Interviewer: An isoleucine stands out among the aspartates and glutamates of this site on SsgA, a sporulation protein from Pseudonocardiaceae.

The target is: MREEHTEIVMTVTFELVSEHPVPVDVELRYDTRDPFAVYALFEPEGARAVQWILSRDLLADGLIVRTGEGDVRMWPDKENDELVLIEFVTPKGQARFEAHAQDIADFLDTTYEVVLPGGEDQWFDFDAEIERMIAAG

The starting nanobody is: QVQLQESGGGLVQPGGSLRLSCAASGTSIRRKIMGWYRQAPGKERELVASIITADRTYYAESVEGRFTISRDNVKNTLYLQMNSLKPEDTAMYYCRDVKSNSWGQGTQVTVSS

Structure prediction before any mutation:
Amino acid sequence: MREEHTEIVMTVTFELVSEHPVPVDVELRYDTRDPFAVYALFEPEGARAVQWILSRDLLADGLIVRTGEGDVRMWPDKENDELVLIEFVTPKGQARFEAHAQDIADFLDTTYEVVLPGGEDQWFDFDAEIERMIAAG
Amino acid sequence: QVQLQESGGGLVQPGGSLRLSCAASGTSIRRKIMGWYRQAPGKERELVASIITADRTYYAESVEGRFTISRDNVKNTLYLQMNSLKPEDTAMYYCRDVKSNSWGQGTQVTVSS
Repeated sequence: MREEHTEIVMTVTFELVSEHPVPVDVELRYDTRDPFAVYALFEPEGARAVQWILSRDLLADGLIVRTGEGDVRMWPDKENDELVLIEFVTPKGQARFEAHAQDIADFLDTTYEVVLPGGEDQWFDFDAEIERMIAAG
Repeated sequence: QVQLQESGGGLVQPGGSLRLSCAASGTSIRRKIMGWYRQAPGKERELVASIITADRTYYAESVEGRFTISRDNVKNTLYLQMNSLKPEDTAMYYCRDVKSNSWGQGTQVTVSS
């Protein structure tokens, strides 16, 4: 388990797919304390910010092929290779965004410089955490 | 500025093999998400294979078991080994770097008896 943690933050723009497309600023955050996850904070103008927790692997897979985990799906736009589609499902419905594949790839590449794909376990020691929970408890 | 140059295409009989190369410059291809795509005349470009992460690769169903994607970090080159080639594999093959959305010029693969 590493003792020095790093946080990577990048703000990108997604476009809400609707009758009247709306740009939404999204803060992507990767923290080595949670090395499998990407935190996406959606900051729509005039509305409450919404946070989603995404799998880093889902973002990588979705740049190439259709993929999904639970309430989140992602796939390349077959008509425009510069774009990917990301869809979120809630009890009230679904929201679909267009994002530039380059923005997501740039963010992932930055995270990979710090935590290699497949190297996430170096930042999280599950066995040590279990022993700490047992000792506390 | 990323530049990609494919090579290794050609004419081959059904059942034959070819190895395509994609030489990259302007960036290291180590750890990058990269792919091979192909386009047959009159058809849309389609994904053939990709290296998504160091241990994760994807293959289109039509080529799985016959094609192998790999990279050589020393030569900064992406490869596509194509075995058991079929006439339906005939296409222009392109290398792509997802981060820069850069494409090579393509290399023609023709499989005919």

How should we read the candidates?

Designer: Every structure and outcome is a model's prediction, untested by experiment. Swaps are always in the binder, numbered sequentially rather than by an antibody scheme.

Interviewer: In CDR3, Val98 rests on target Leu63. What does V98I do?

Designer: It ranks about level with the start, so valine stays. Isoleucine also reaches target Ile64, without evident benefit.

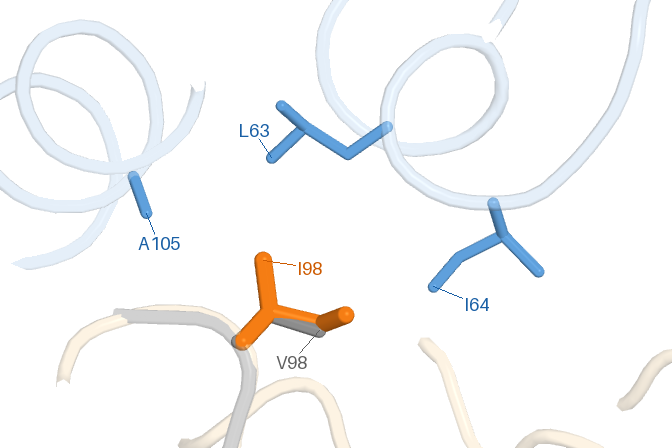
V98I beside target Leu63 and Ile64, with the old side chain gray, the new orange and target residues blue. In every panel, a dashed line is a polar contact in that particular model; the text goes by what most predictions agree on, which may be fewer bonds.

Interviewer: And V98T, at that same contact?

Designer: The candidate ranks far worse, with no reliable pose. Threonine replaces a methyl with a hydroxyl, probably a poor match so close to target Leu63.

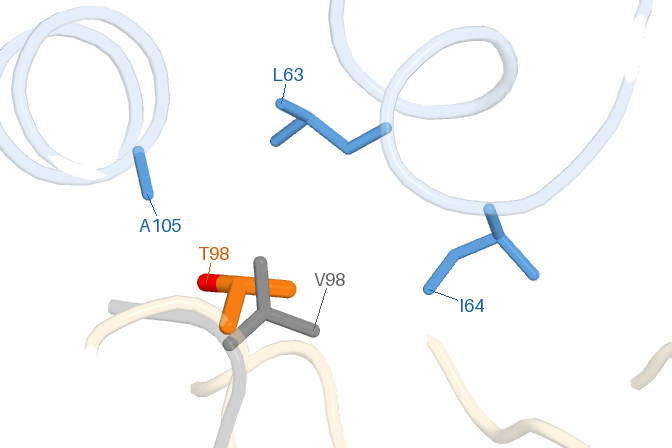
V98T overlaid on the earlier pose, near target Leu63 and Ile64.

Interviewer: Binder Arg31 pairs with target Glu113 and touches Leu116, Ser50 meets target Ile64, and Arg96 and Asn101 hydrogen-bond to target Asp81. What about R31E, S50A, R96I and N101S?

Designer: Together they rank worse, and placement is uncertain. Glu31 may repel target Glu113, but no swap is isolated.

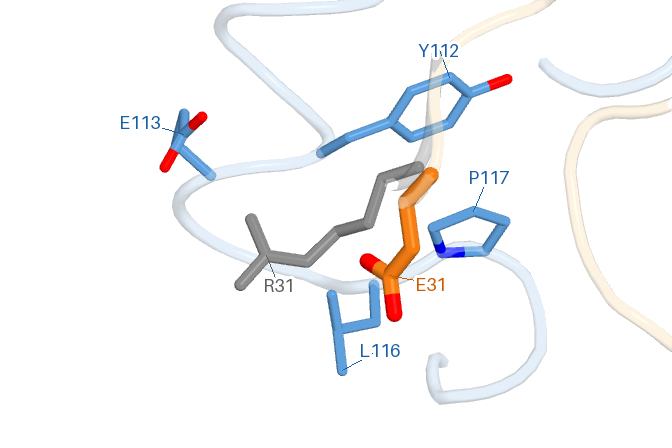
R31E overlaid on the earlier pose, near target Glu113 and Leu116.

Interviewer: Arg56 in CDR2 forms salt bridges with target Asp57 and Asp61. How does R56L fare?

Designer: Far worse, without a dependable pose. Leucine cannot pair with either acid, which suggests those bridges matter.

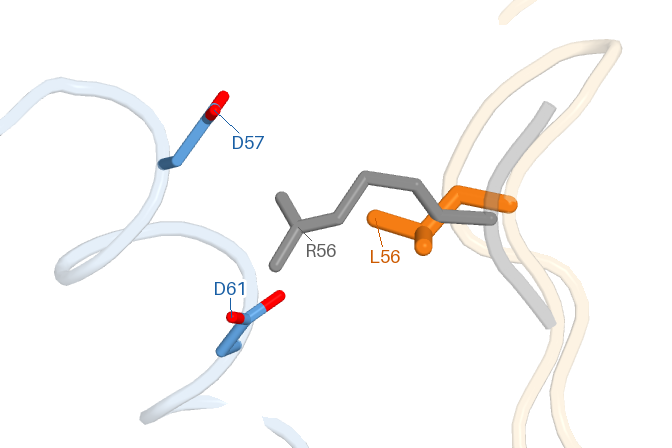
R56L overlaid on the earlier pose, facing target Asp57 and Asp61.

Interviewer: Binder Thr53 touches target Pro117, while Lys99 lies against target Ala105 and Asp106 and pairs with Asp109. What of T53F with K99R?

Designer: That ranks far worse, leaving the start as the best design so far. No clear pose emerges. The charge is preserved, so bulk or shape may be responsible.

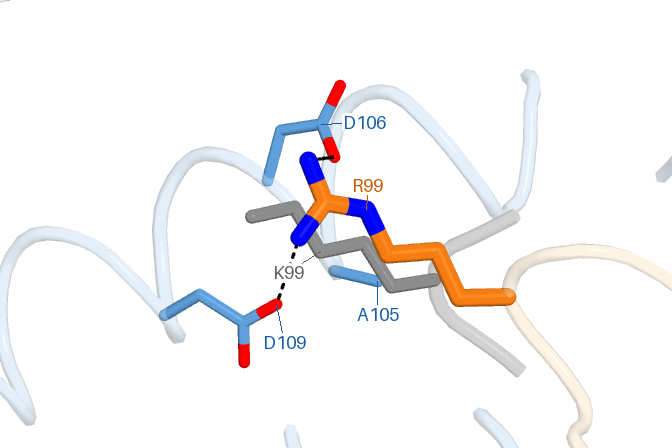
K99R beside target Ala105, Asp106 and Asp109.

Interviewer: I52L and K99Q change that same lysine, plus a CDR2 isoleucine lying on target Ala60 and Asp61. The result?

Designer: The pair ranks far better and is carried forward. The pose shifts: Leu52 meets target Asp61 and Val65, while Gln99 hydrogen-bonds to target Asp109 and makes a backbone hydrogen bond with Gln102. Binder Thr53 gains a backbone bond with target Asp61, though binder Arg31 loses its salt bridge. The new hydrogen bonds may explain the gain, but neither swap can claim it alone.

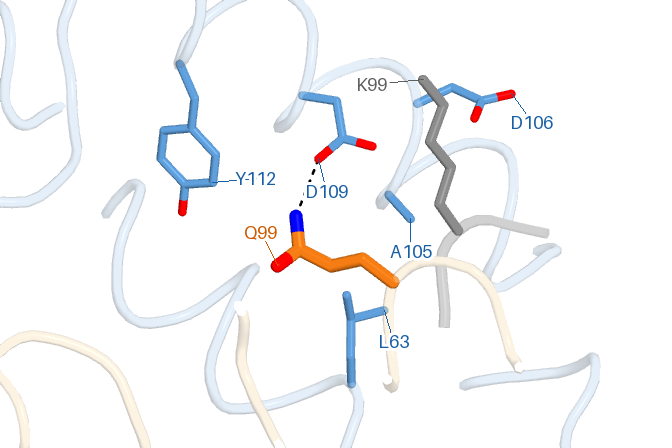
K99Q near target Ala105, Asp106 and Asp109.

Interviewer: Consider K32R, L52G, V98I and N101L. Lys32 now has no steady partner, Leu52 sits as described, Val98 touches target Leu63 and Ile64, and Asn101 grazes target Asp81.

Designer: This candidate ranks far worse and cannot be placed reliably. Glycine may remove useful packing and loosen CDR2, although the other swaps could contribute.

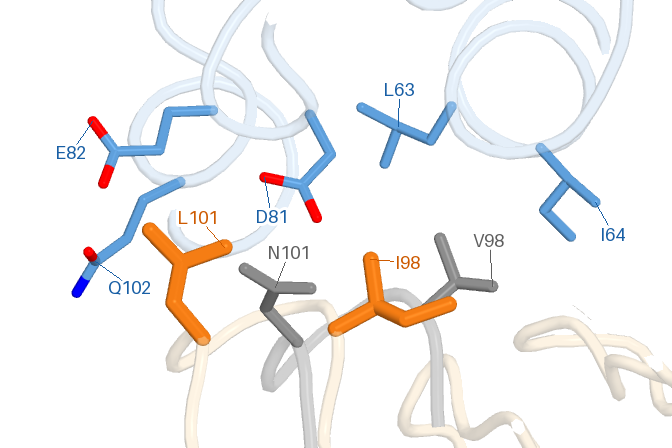
V98I and N101L near target Leu63, Ile64 and Asp81.

Interviewer: Binder Thr53 now touches target Asp57 and hydrogen-bonds to Asp61. What happens with T53P?

Designer: It ranks better, becoming the best design so far. Pro53 settles against target Tyr112 and Pro117, binder Arg56 gains a salt bridge to target Asp57, and binder Ile33 reaches target Leu63. Proline's rigid, nonpolar ring plausibly seats the loop well enough to outweigh the lost hydrogen bonds.

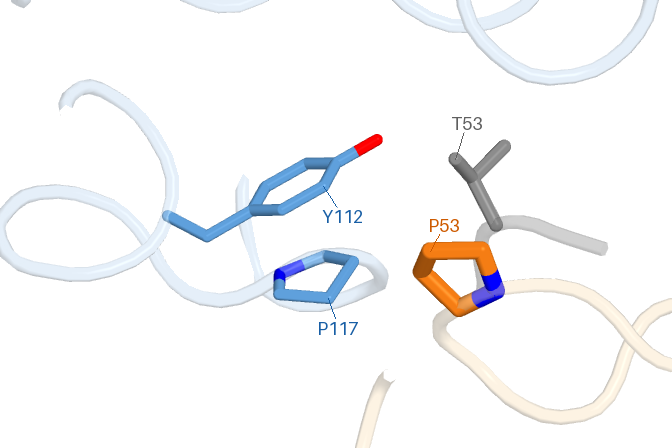
T53P near target Tyr112 and Pro117, with the old binder overlaid on the new pose.

Interviewer: How about S28T, L52I, V98R and Q99E? Ser28 has no steady contact, Leu52 touches target Ala60, Asp61 and Ile64, and Val98 covers target Leu63 and Ile64. Gln99 bonds with target Gln102 and Asp109 and touches Ala105.

Designer: The combination ranks better and is kept. In a shifted pose, Arg98 hydrogen-bonds to the backbone of target Leu63 and Asp81, a span threonine could hardly manage. Ile52 touches target Ala60, Leu63 and Ile64, Glu99 rests on target Gln102, and Thr28 remains unengaged. In CDR1, Arg30 and Arg31 gain salt bridges to target Asp109 and Asp106, respectively. These polar links probably help, but the credit belongs to the set.

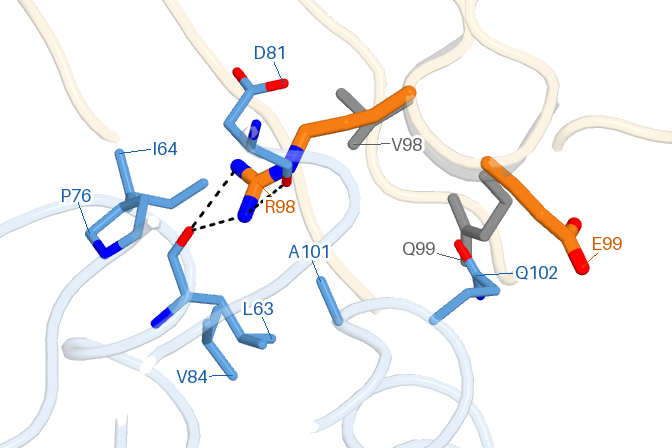
V98R and Q99E near target Leu63, Asp81 and Gln102, with the old binder overlaid on the new pose.

Interviewer: Take R30S, P53F, Y58K and R98L. Besides Arg98's bonds, these involve Arg30's bridges to target Asp109 and Glu113, Pro53's packing on target Ala105, Asp109 and Tyr112, and Tyr58's contacts with target Asp61 and Ile64.

Designer: They rank far worse, with no convincing pose. Losing salt bridges and hydrogen bonds together is a plausible cause.

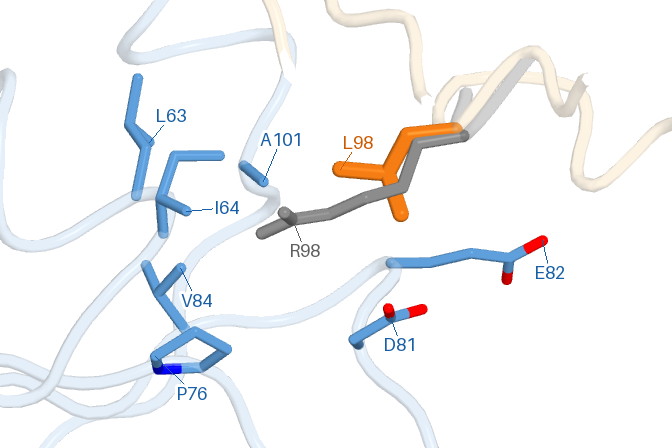
R98L overlaid on the earlier pose, near target Leu63 and Asp81.

Interviewer: Binder Arg96 pairs with target Asp81, whose backbone binder Arg98 also holds. What do R96P and R98K bring?

Designer: A worse ranking, so both arginines stay. Pro96 has no steady contact, and Lys98 touches target Asp81 without the backbone bonds. Either loss could matter, as could binder Arg31 switching from target Asp106 to Asp109 and Glu113.

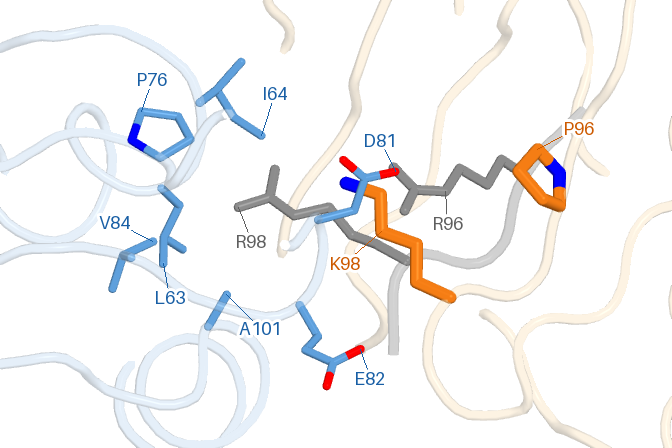
R98K and R96P near target Leu63, Asp81 and Glu82.

Interviewer: Binder Arg31 pairs with target Asp106, touches Asp109 and has a backbone bond with Gln102. And R31K?

Designer: The ranking is essentially unchanged, and arginine stays. Lysine keeps those interactions, suggesting either positive side chain serves.

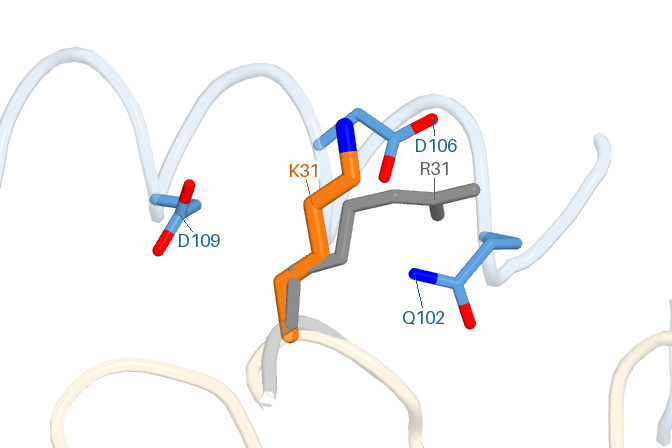
R31K beside target Gln102, Asp106 and Asp109.

Interviewer: What about P53F, A54F, R98V and E99R? Pro53 and Arg98 sit as before, Ala54 touches target Tyr112 and Pro117, and Glu99 meets target Gln102.

Designer: That candidate ranks far worse, its placement unresolved. The phenylalanines may crowd CDR2, and valine cannot replace arginine's hydrogen bonds.

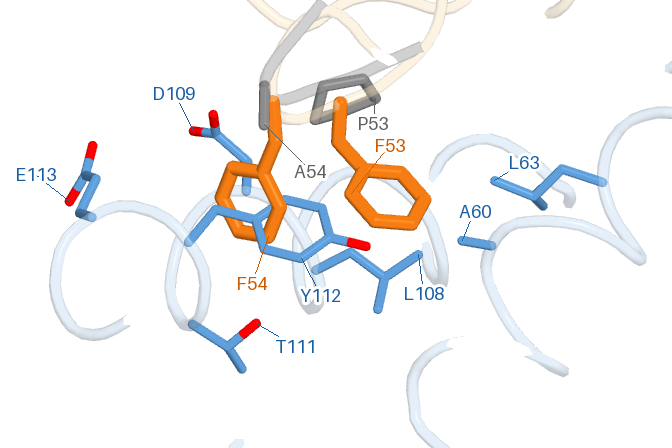
P53F and A54F overlaid on the earlier pose, near target Asp109 and Tyr112.

Interviewer: And R30K, I52N, R56K and R98D? Arg30, Ile52 and Arg98 start from the contacts described, while Arg56 bridges target Asp57 and Asp61, hydrogen-bonds to Tyr112 and touches Ala60 and Pro117.

Designer: The ranking is far worse, and no pose is trustworthy. Asn52 may suit the nonpolar patch poorly, and Asp98 may repel target Asp81.

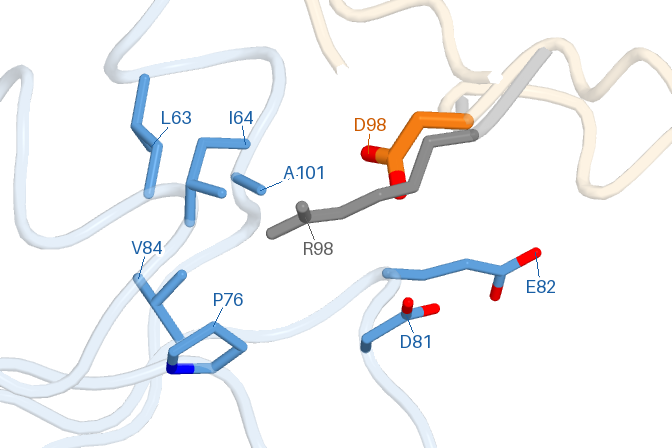
R98D overlaid on the earlier pose, near target Asp81 and Glu82.

Interviewer: Binder Asn101 leans on target Glu82. What if N101D joins P53F, R98Y and E99R, whose original residues sit as before?

Designer: These also rank far worse. Without a credible pose, contacts cannot explain it, though extra bulk or an acid beside target Glu82 might contribute.

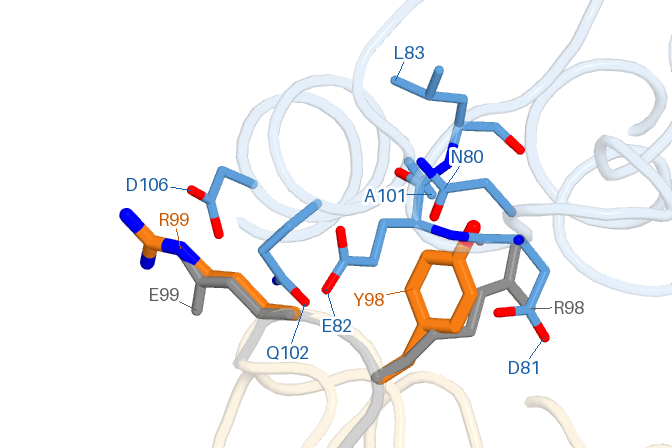
R98Y and E99R overlaid on the earlier pose, near target Asp81 and Gln102.

Interviewer: Which design comes out best overall?

Designer: The one carrying S28T, T53P, V98R and K99E, with Ile52 restored. It ranks far better than the start, with a confidently predicted interface.

Its sequence is: QVQLQESGGGLVQPGGSLRLSCAASGTTIRRKIMGWYRQAPGKERELVASIIPADRTYYAESVEGRFTISRDNVKNTLYLQMNSLKPEDTAMYYCRDRESNSWGQGTQVTVSS

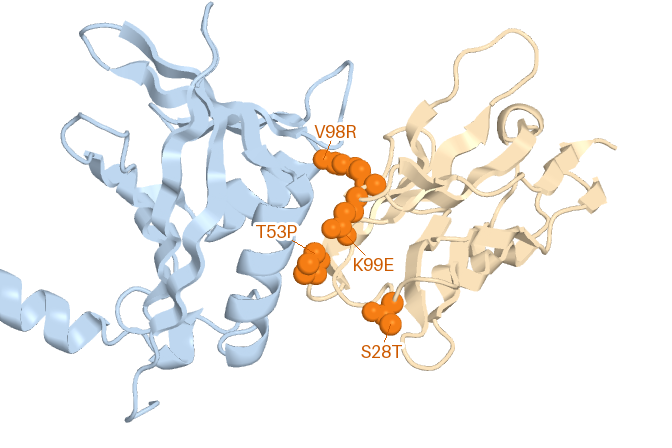
The final complex, with the target pale blue, the binder pale orange and side chains that differ from the start as orange spheres.

Interviewer: What does this target want from a binder?

Designer: The predictions favor nonpolar packing surrounded by well-placed positive charges. Binder Ile33 and Ile52 cover the patch around target Leu63, Tyr58 meets target Ile64 and Asp61, and compact Pro53 and Ala54 fit against target Tyr112.

Around that core, they favor Arg56 for target Asp57 and Asp61, Arg30 for target Asp109 and Glu113, and arginine or lysine at 31 for target Asp106. In CDR3, Arg96 pairs with target Asp81 while Arg98 reaches the target backbone. Positive charge is not favored everywhere, since the improved designs carry glutamine or glutamate at 99.

They argue against leucine at 56 and threonine at 98. More tentatively, because these swaps come in groups, they disfavor phenylalanine at 53, glycine or asparagine at 52, arginine at 99 and replacing Arg98.